Side-chain changes in a minibinder directed at GTP pyrophosphokinase

The target was GTP pyrophosphokinase from Bacillales, with the sequence: VRIVTSFIDDVYKLKEHIEQREDIRMIRVKDYIQDPKMSGYKSLHLIVETQVILSNEIIWVPAEIQIRTSAMDFWASTEHKLNYKYQGETIPEDAQQQLIELAKASSLMDKEMSRLRTKLLAN

The starting minibinder had the sequence: MILTKEEALKLYYELRAEGAKKAKEAEKNGEKDLAKGANLFLQALMLEAAIDIVDEQEKKHPGEKEYKIEVEYEGNSQTVKIKIIQ

In silico complex, binder last:
């Protein structure tokens, strides 16, 4: 399941809400926002177990939650479409570098939008 | 689909009901299909988290802009995107 937010701090607010639930076990946090993948991909991945209530028992089933901003989601979706159109082959190295630079611009947008929200709104 | 908070809450209960139905079916059929029920419960839980965020924003800024929740399924009912829209 994927959740998209307008602001970067809402990504971590959602993580806090999920961590407080008794029907979800947090197994692993992969913070690709703080430590992006080599491709430029940014997202917060939560590896969890979710509670499923059966007739005679409660079981825990593995699942993954992905939380990202609209800018991160746009980048990830565009990168996926470009790779798919390239027929599953690796895109050229210069195009890979351009995608990395676009990921940096996306991060700057998230930072500036967050600063603007703080400046103009009381929170 | 773009939902009001009230519509999102209705979807939350529907997802929980369908998740319970799928879990019961999987239990009868020997548990191989538990992922479908678990996915539906997880969608409901994430929708509830989005509703909680909207509630918090409405309390901080009463009488301001109404918030919406967009739900989009990516090719099937198992992969879902949930977005809070101002």
């Amino acid at each position: 399941v994927r959740i998209v937010t307008s602001f970067i701090d809402d990504v971590y607010k959602l993580k806090e809400h999920i961590e407080q639930r008794e029907d979800i076990r947090m197994i692993r946090v992969k913070d690709y926002i703080q430590d992006p993948k080599m491709s430029g991909y940014k997202s917060l991945h939560l590896i969890v177990e979710t509670q499923v209530i059966l007739s005679n028992e409660i079981i825990w089933v593995p699942a993954e939650i992905q939380i990202r901003t609209s800018a991160m989601d746009f980048w990830a979706s565009t990168e996926h479409k470009l790779n798919y159109k390239y027929q599953g082959e690796t895109i050229p190295e210069d195009a890979q570098q351009q995608l990395i630079e676009l990921a940096k611009a996306s991060s700057l947008m998230d930072k500036e939008m967050s600063r603007l929200r703080t400046k103009l709104l009381a929170n | 689909m773009i939902l009001t908070k009230e519509e999102a809450l209705k979807l939350y209960y529907e997802l929980r009901a369908e998740g319970a139905k799928k879990a019961k079916e999987a239990e009868k059929n020997g548990e191989k299909d538990l992922a479908k029920g678990a996915n539906l419960f997880l969608q409901a839980l994430m929708l509830e988290a989005a509703i909680d965020i909207v509630d918090e924003q409405e309390k901080k800024h009463p009488g301001e802009k109404e918030y919406k929740i967009e739900v989009e399924y990516e090719g099937n009912s198992q992969t879902v995107k949930i977005k809070i829209i101002q």

All structures and binding outcomes described here were predicted by computation, and none was measured.

The first variant changed E to F at position 27, in the binder's first helix. E27 lay against target L54 and hydrogen bonded to S55, including its backbone. Compared with the starting design, which served as the template, the variant was predicted to bind worse. F27 touched target L54 and E57 but made no hydrogen bonds, and binder L34 lost contact with L54. A phenyl ring cannot replace the polar bonds of a carboxylate, which probably helped to hold this target loop.

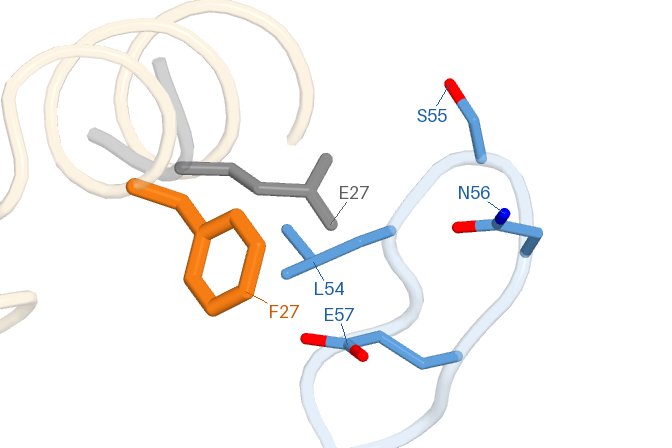
E to F at position 27 beside target L54, S55 and E57, with the old side chain in gray, the new one in orange and target residues in blue. Only one of the repeated predictions is pictured each time, with dashes for its possible hydrogen bonds; only those that persist from model to model count as bonds in the text.

Two changes came next, R to K at position 16 in the first helix and I to L at position 53 in the second. R16 had no steady target contact, while I53 rested on target K13, L14 and H17. With this pair, the binder ended up binding better in the prediction. K16 also stayed clear of the target, and L53 exchanged H17 for D10. Leucine suits helices and may have fitted this surface better, but neither change was tested alone. Both entered the template.

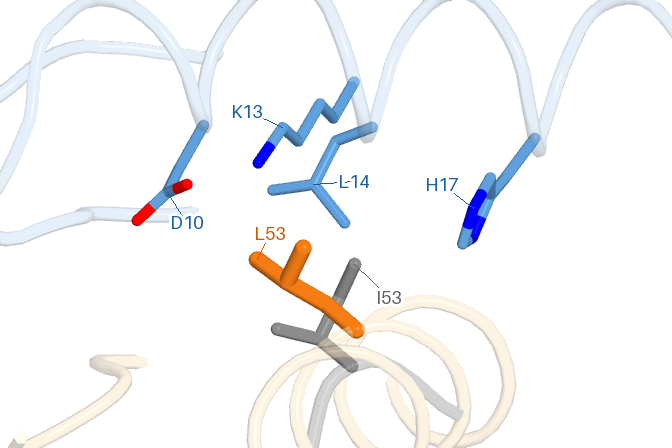
I to L at position 53, with target D10, K13, L14 and H17.

In the second helix, L was changed to A at position 45, where the leucine had pressed against target D23 and I24. The variant was predicted to bind the target more avidly than the template. A45 touched target R21, and neighbouring binder M46 now reached I24. Removing a bulky hydrophobic group from beside charged residues plausibly let the helix settle more comfortably. The alanine was carried forward.

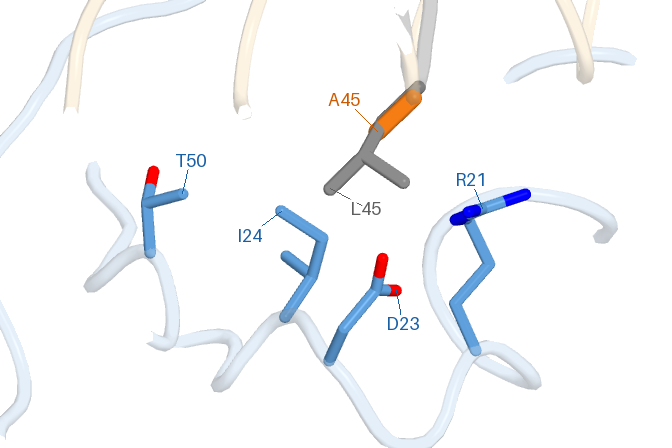
L to A at position 45, with target R21, D23 and I24.

The following variant changed I to F at position 69, a site in the binder's second strand with no steady target contact. Swapping in phenylalanine was predicted to give a stronger binder, and this variant became the template. F69 made no steady contact either, so the interface did not explain the gain. An effect on the binder's own packing was one possibility.

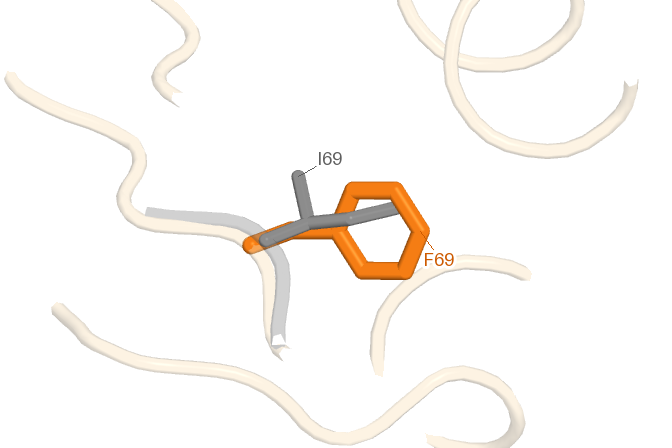
I to F at position 69, with no target residue near enough to be drawn.

The change of A to L at position 45 restored the original residue where alanine only grazed target R21, D23 and I24. Relative to the template, predicted binding was worse. L45 lay against all three, but binder M46 lost I24. This mirrored the earlier result and suggested that the site favored a small residue, even though a larger one touched more of the target.

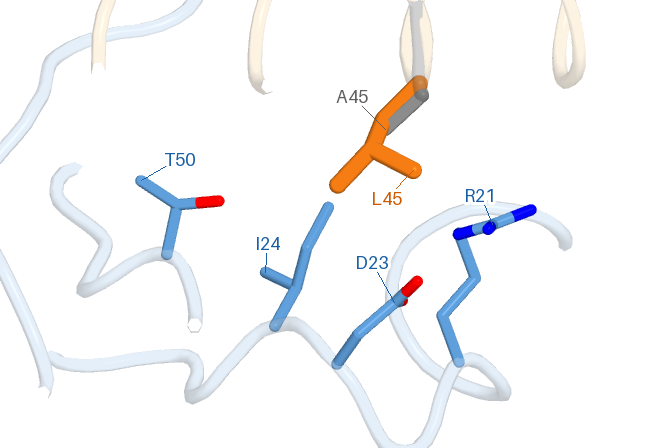
A to L at position 45, with target R21, D23 and I24.

In a binder loop, E was changed to D at position 64, where the glutamate had just brushed target L121. The binder ended up with about the same predicted binding, and the template was retained. D64 kept the charge but had no steady target contact, suggesting that so marginal a contact contributed little.

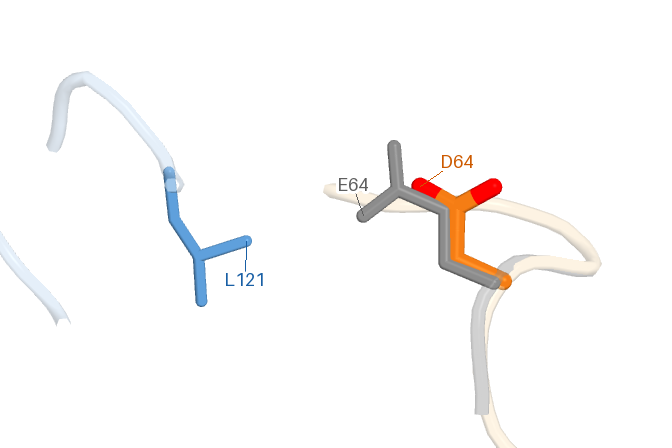
E to D at position 64, near target L121.

Another variant changed I to F at position 82, in the binder's third strand. The backbone of I82 hydrogen bonded to that of target R2 and V4, pairing the binder strand with a target strand. This variant was expected to bind about as well as the template and was not adopted. F82 preserved the pairing and added contact with target V1, so the ring appeared to be accommodated without clear benefit.

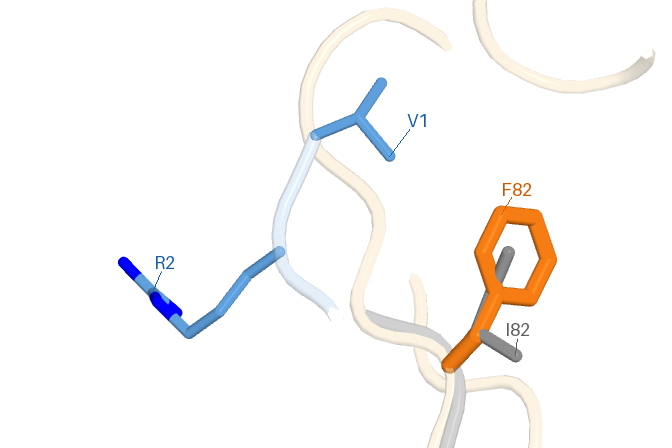
I to F at position 82, with target V1 and R2.

The same strand-pairing residue was then changed from I to V at position 82. Swapping in valine left a weaker binder in the prediction. The backbone bonds to target R2 and V4 survived, but binder M46 lost target I24. Valine is one carbon smaller than isoleucine and may have given less support to the packing between the binder's strand and helix.

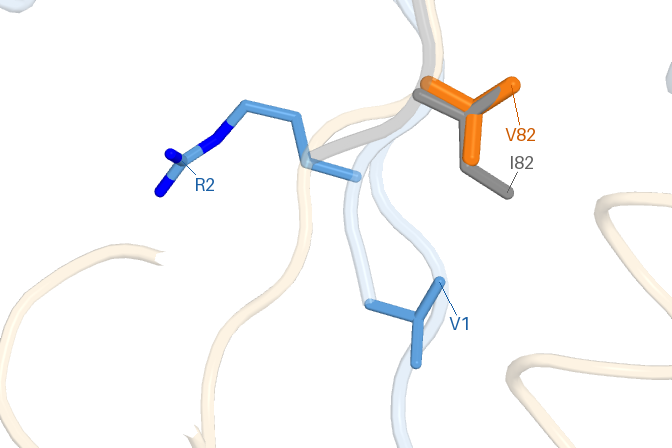
I to V at position 82, with target V1 and R2.

In the second helix, L was changed to A at position 42, whose leucine sat against target V1 and I65. Predicted binding was worse than that of the template. A42 made only glancing contact with target V1, T50 and A63. Although some new contacts formed nearby, binder M46 lost I24, V80 lost its packing against V1, and I84 lost its backbone bond to V4. The leucine probably filled a hydrophobic space that alanine was too short to occupy.

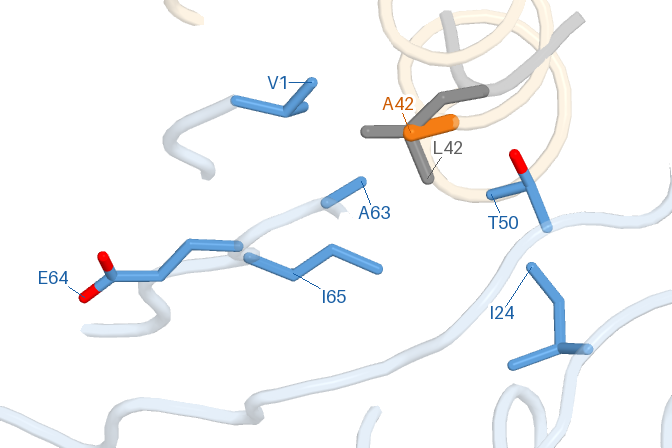
L to A at position 42, with target V1, T50, A63 and I65.

Further along that helix, A was changed to V at position 49, where alanine lightly touched target L14, I18 and R21. As for this change, the modelled binder bound about as well as before, and the template stood. V49 made fuller contact with target L14, H17 and I18, while binder M46 lost I24. The gain and loss may have offset each other.

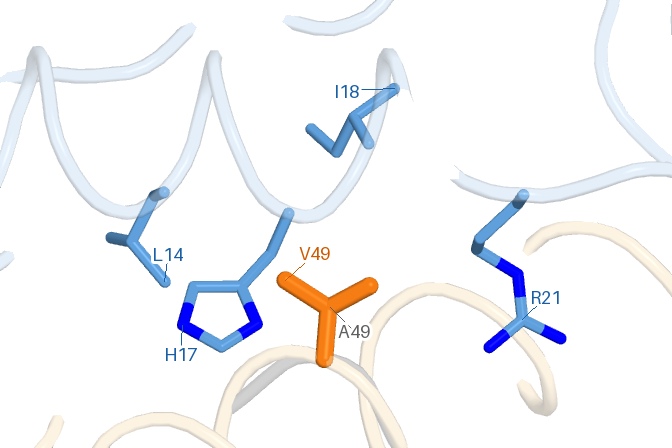
A to V at position 49, with target L14, H17, I18 and R21.

The next variant changed K to F at position 83, in the third strand, where the lysine lay against target V4. It was predicted to bind less avidly than the template. F83 still touched V4, but binder K81 no longer did, and binder K65 gained contact with target L121. The ring may have displaced its strand neighbour, and a flexible lysine perhaps better suited a site near the polar target residues S70 and D73.

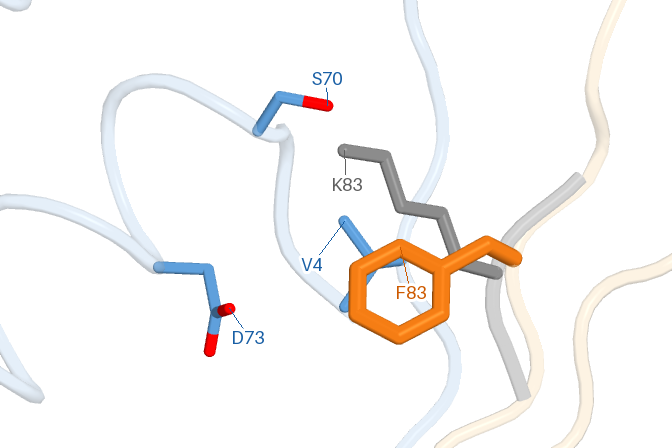
K to F at position 83, with target V4, S70 and D73.

One variant combined M to E at position 46 with K to V at position 81. M46, in the second helix, contacted a hydrophobic cluster of target V1, I3, I18, I24 and I65. K81, in the third strand, lay against target R2 and V4 and formed a salt bridge with D73. Swapping in both was predicted to leave a far weaker binder. E46 retained only V1, I3 and I65, and V81 had no steady target contact. Binder E74 and V80 also lost their salt bridge and backbone bond, respectively, to target R2. Placing a charge among hydrophobic residues and removing the bridge to D73 were both plausible costs, but their shares could not be separated.

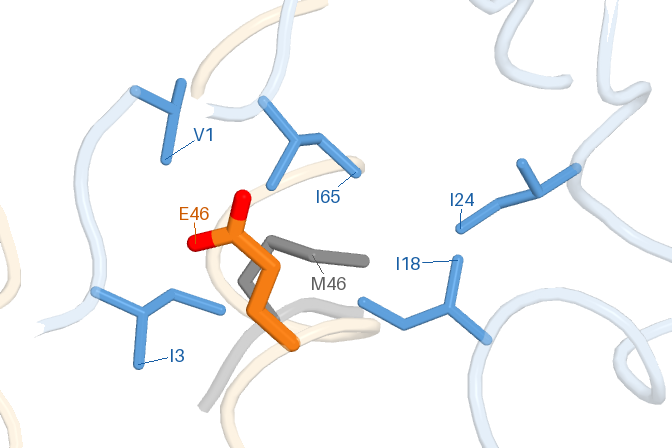
M to E at position 46, with target V1, I3, I18, I24 and I65.

Another pair was M to F at position 46 and I to V at position 82, replacing the methionine in that cluster and the isoleucine paired with target R2 and V4. Against the template, predicted binding was far worse. The binder shifted on the target, with F46 giving up V1 and I24 for L14 and I67, and V82 making no steady contact. The salt bridge from binder E74 to target R2 was also lost. Valine alone had done less harm, suggesting that the rigid ring added to the loss, at least in this combination.

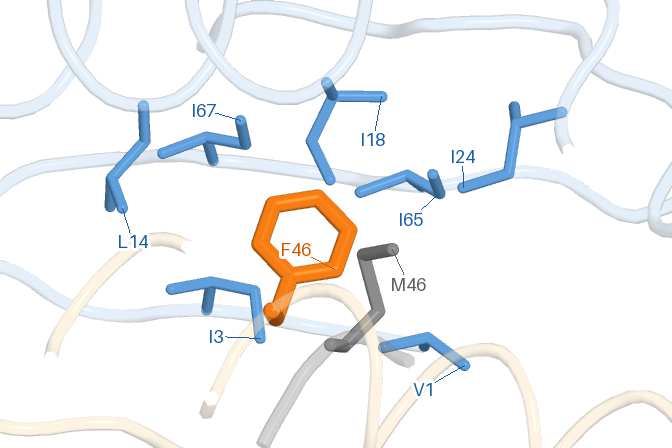
M to F at position 46, with target I3, L14, I18, I65 and I67.

The change of I to L at position 82 again replaced the residue whose backbone bonded to target R2 and V4. Here the binder ended up binding worse in the model. L82 kept the bond to V4 but lost that to R2. Since leucine and isoleucine are the same size, shape seemed to matter. Isoleucine and the tolerated phenylalanine both favor strands more than leucine does.

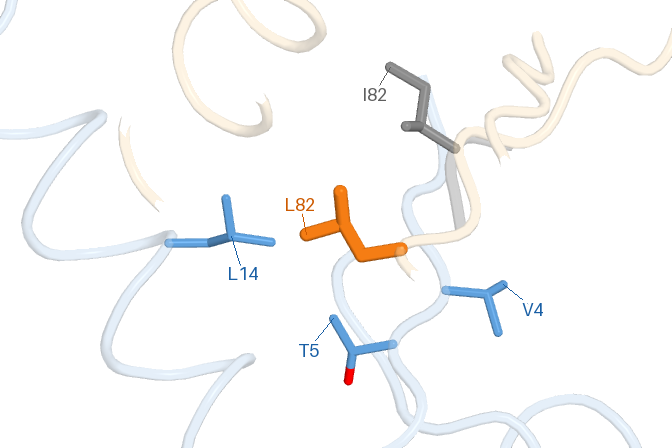
I to L at position 82, with the old binder laid onto the new pose and target V4, T5 and L14 shown.

A further variant changed A to Q at position 45 and H to L at position 61. A45 skimmed target R21, D23 and I24, while H61, in a loop, rested on target L121. The variant was expected to bind less avidly than the template. Q45 lay against the same three residues and hydrogen bonded to target D23 and T50, and L61 kept L121. The loss despite new hydrogen bonds was consistent with a preference for a small residue at 45, although the loop change could also have been responsible.

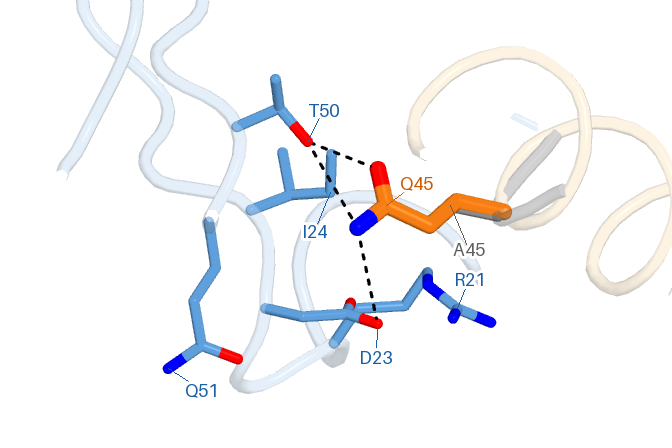
A to Q at position 45, with target R21, D23, I24 and T50.

The isoleucine paired with target R2 and V4 was also changed from I to A at position 82. Swapping in alanine was predicted to make the binder much weaker. A82 had no steady target contact, binder M46 lost target V1 and I24, and binder E74 lost its bridge to R2. A few new contacts arose along the helix. Although I82 bonded through its backbone, its side chain probably held the strand in place, a role for which the small, helix-favoring alanine was poorly suited.

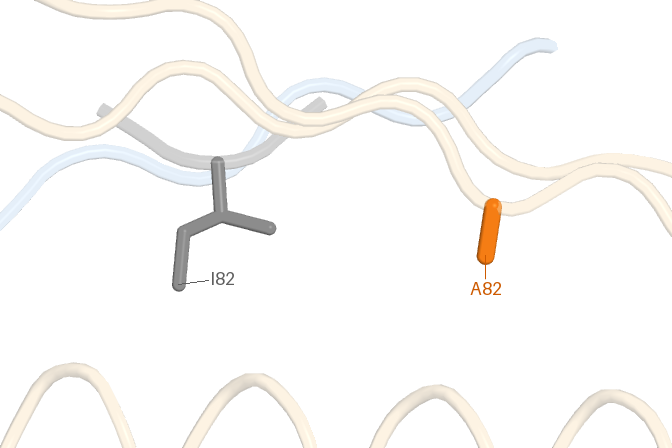
I to A at position 82, with the old binder laid onto the new pose and no target residue within drawing range.

In the second helix, A was changed to T at position 38, where alanine sat against target V61. The predicted outcome was worse binding than the template. T38 touched both V52 and V61 of the target, and binder L53 gained H17, but binder L34 lost I59. A branched, polar side chain may have crowded this closely fitted hydrophobic site.

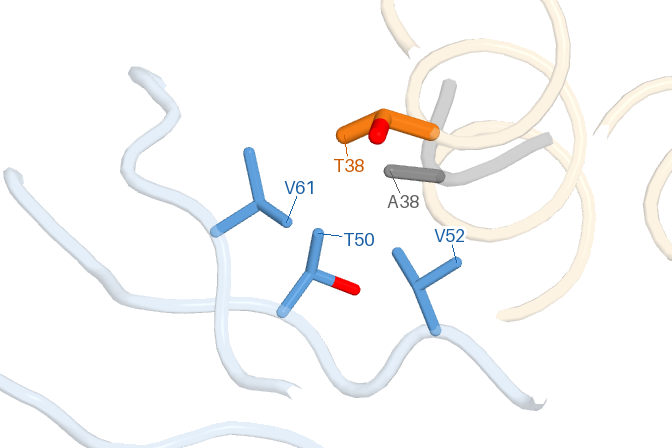
A to T at position 38, with target T50, V52 and V61.

The changes A to Y at position 49 and Q to E at position 86 were made together. A49 lightly touched target L14, I18 and R21, and Q86, at the binder's C terminus, rested on target F7. With both, the binder ended up binding worse in the prediction. Y49 contacted target L14 and H17, binder L53 lost D10 and K13, and E86 had no steady contact. Tyrosine may have been too large where valine had been tolerated, but the lost F7 contact could also have contributed.

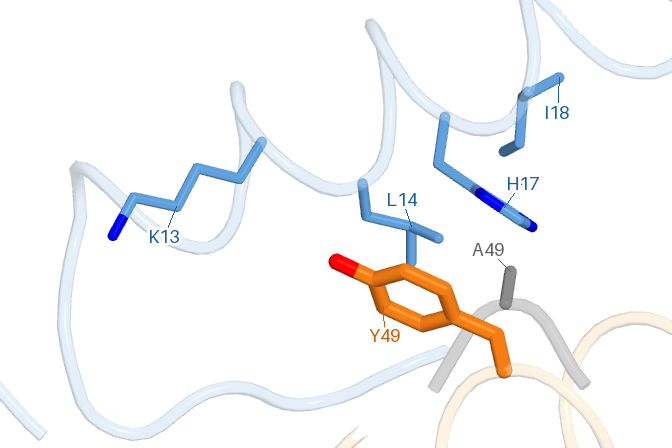
A to Y at position 49, with target K13, L14, H17 and I18.

Another variant joined H to Y at position 61 with I to V at position 84. H61 touched target L121, and I84, in the third strand, made a backbone bond to target V4. This variant was predicted to bind about as well as the template and was not adopted. Y61 spread across target R117, L121 and A122, and V84 kept the backbone bond. Binder E56 gained a salt bridge to target K13, and binder K60 no longer lay near that like charge. These apparently favorable contacts brought no net gain, for reasons the structure did not reveal.

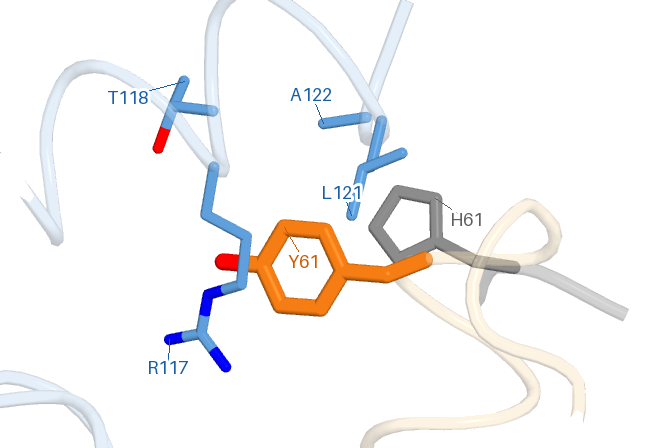
H to Y at position 61, with the old binder laid onto the new pose and target R117, L121 and A122 shown.

The best design overall carried R to K at position 16, L to A at position 45, I to L at position 53 and I to F at position 69. It was predicted to bind far better than the starting design, with a confidently modelled interface.

Its sequence was: MILTKEEALKLYYELKAEGAKKAKEAEKNGEKDLAKGANLFLQAAMLEAAIDLVDEQEKKHPGEKEYKFEVEYEGNSQTVKIKIIQ

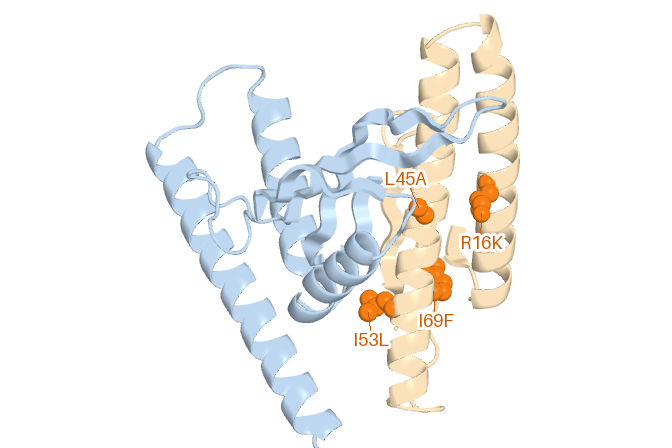
The final complex, with the target in pale blue, the binder in pale orange and the side chains that differ from the start as orange spheres.

Taken together, the predictions favored a binder that presented a helix to the target's hydrophobic cluster and paired a strand with target R2 and V4. On the helix, they favored leucine at 42 against target V1 and I65, flexible methionine at 46, and alanine at 38 and 45, with room for alanine or valine at 49. Leucine at 53 and lysine at 16 were favored as a pair, and phenylalanine at 69 helped without touching the target. On the strand, position 82 called for isoleucine or phenylalanine, with lysine preferred to phenylalanine at 83. The best design also kept the hydrogen bonds from binder E27 to target S55 and the salt bridges from binder E48, E74 and K81 to target R21, R2 and D73.

The predictions argued against added bulk at 38 or 45, a ring at 27, alanine at 42, and alanine, valine or leucine at 82. Charge or a ring at 46 and tyrosine at 49 also appeared unfavorable, though each was seen only alongside another change. Additional contacts were repeatedly not enough to improve predicted binding, which seemed to depend more on keeping the helix closely seated and the strand paired.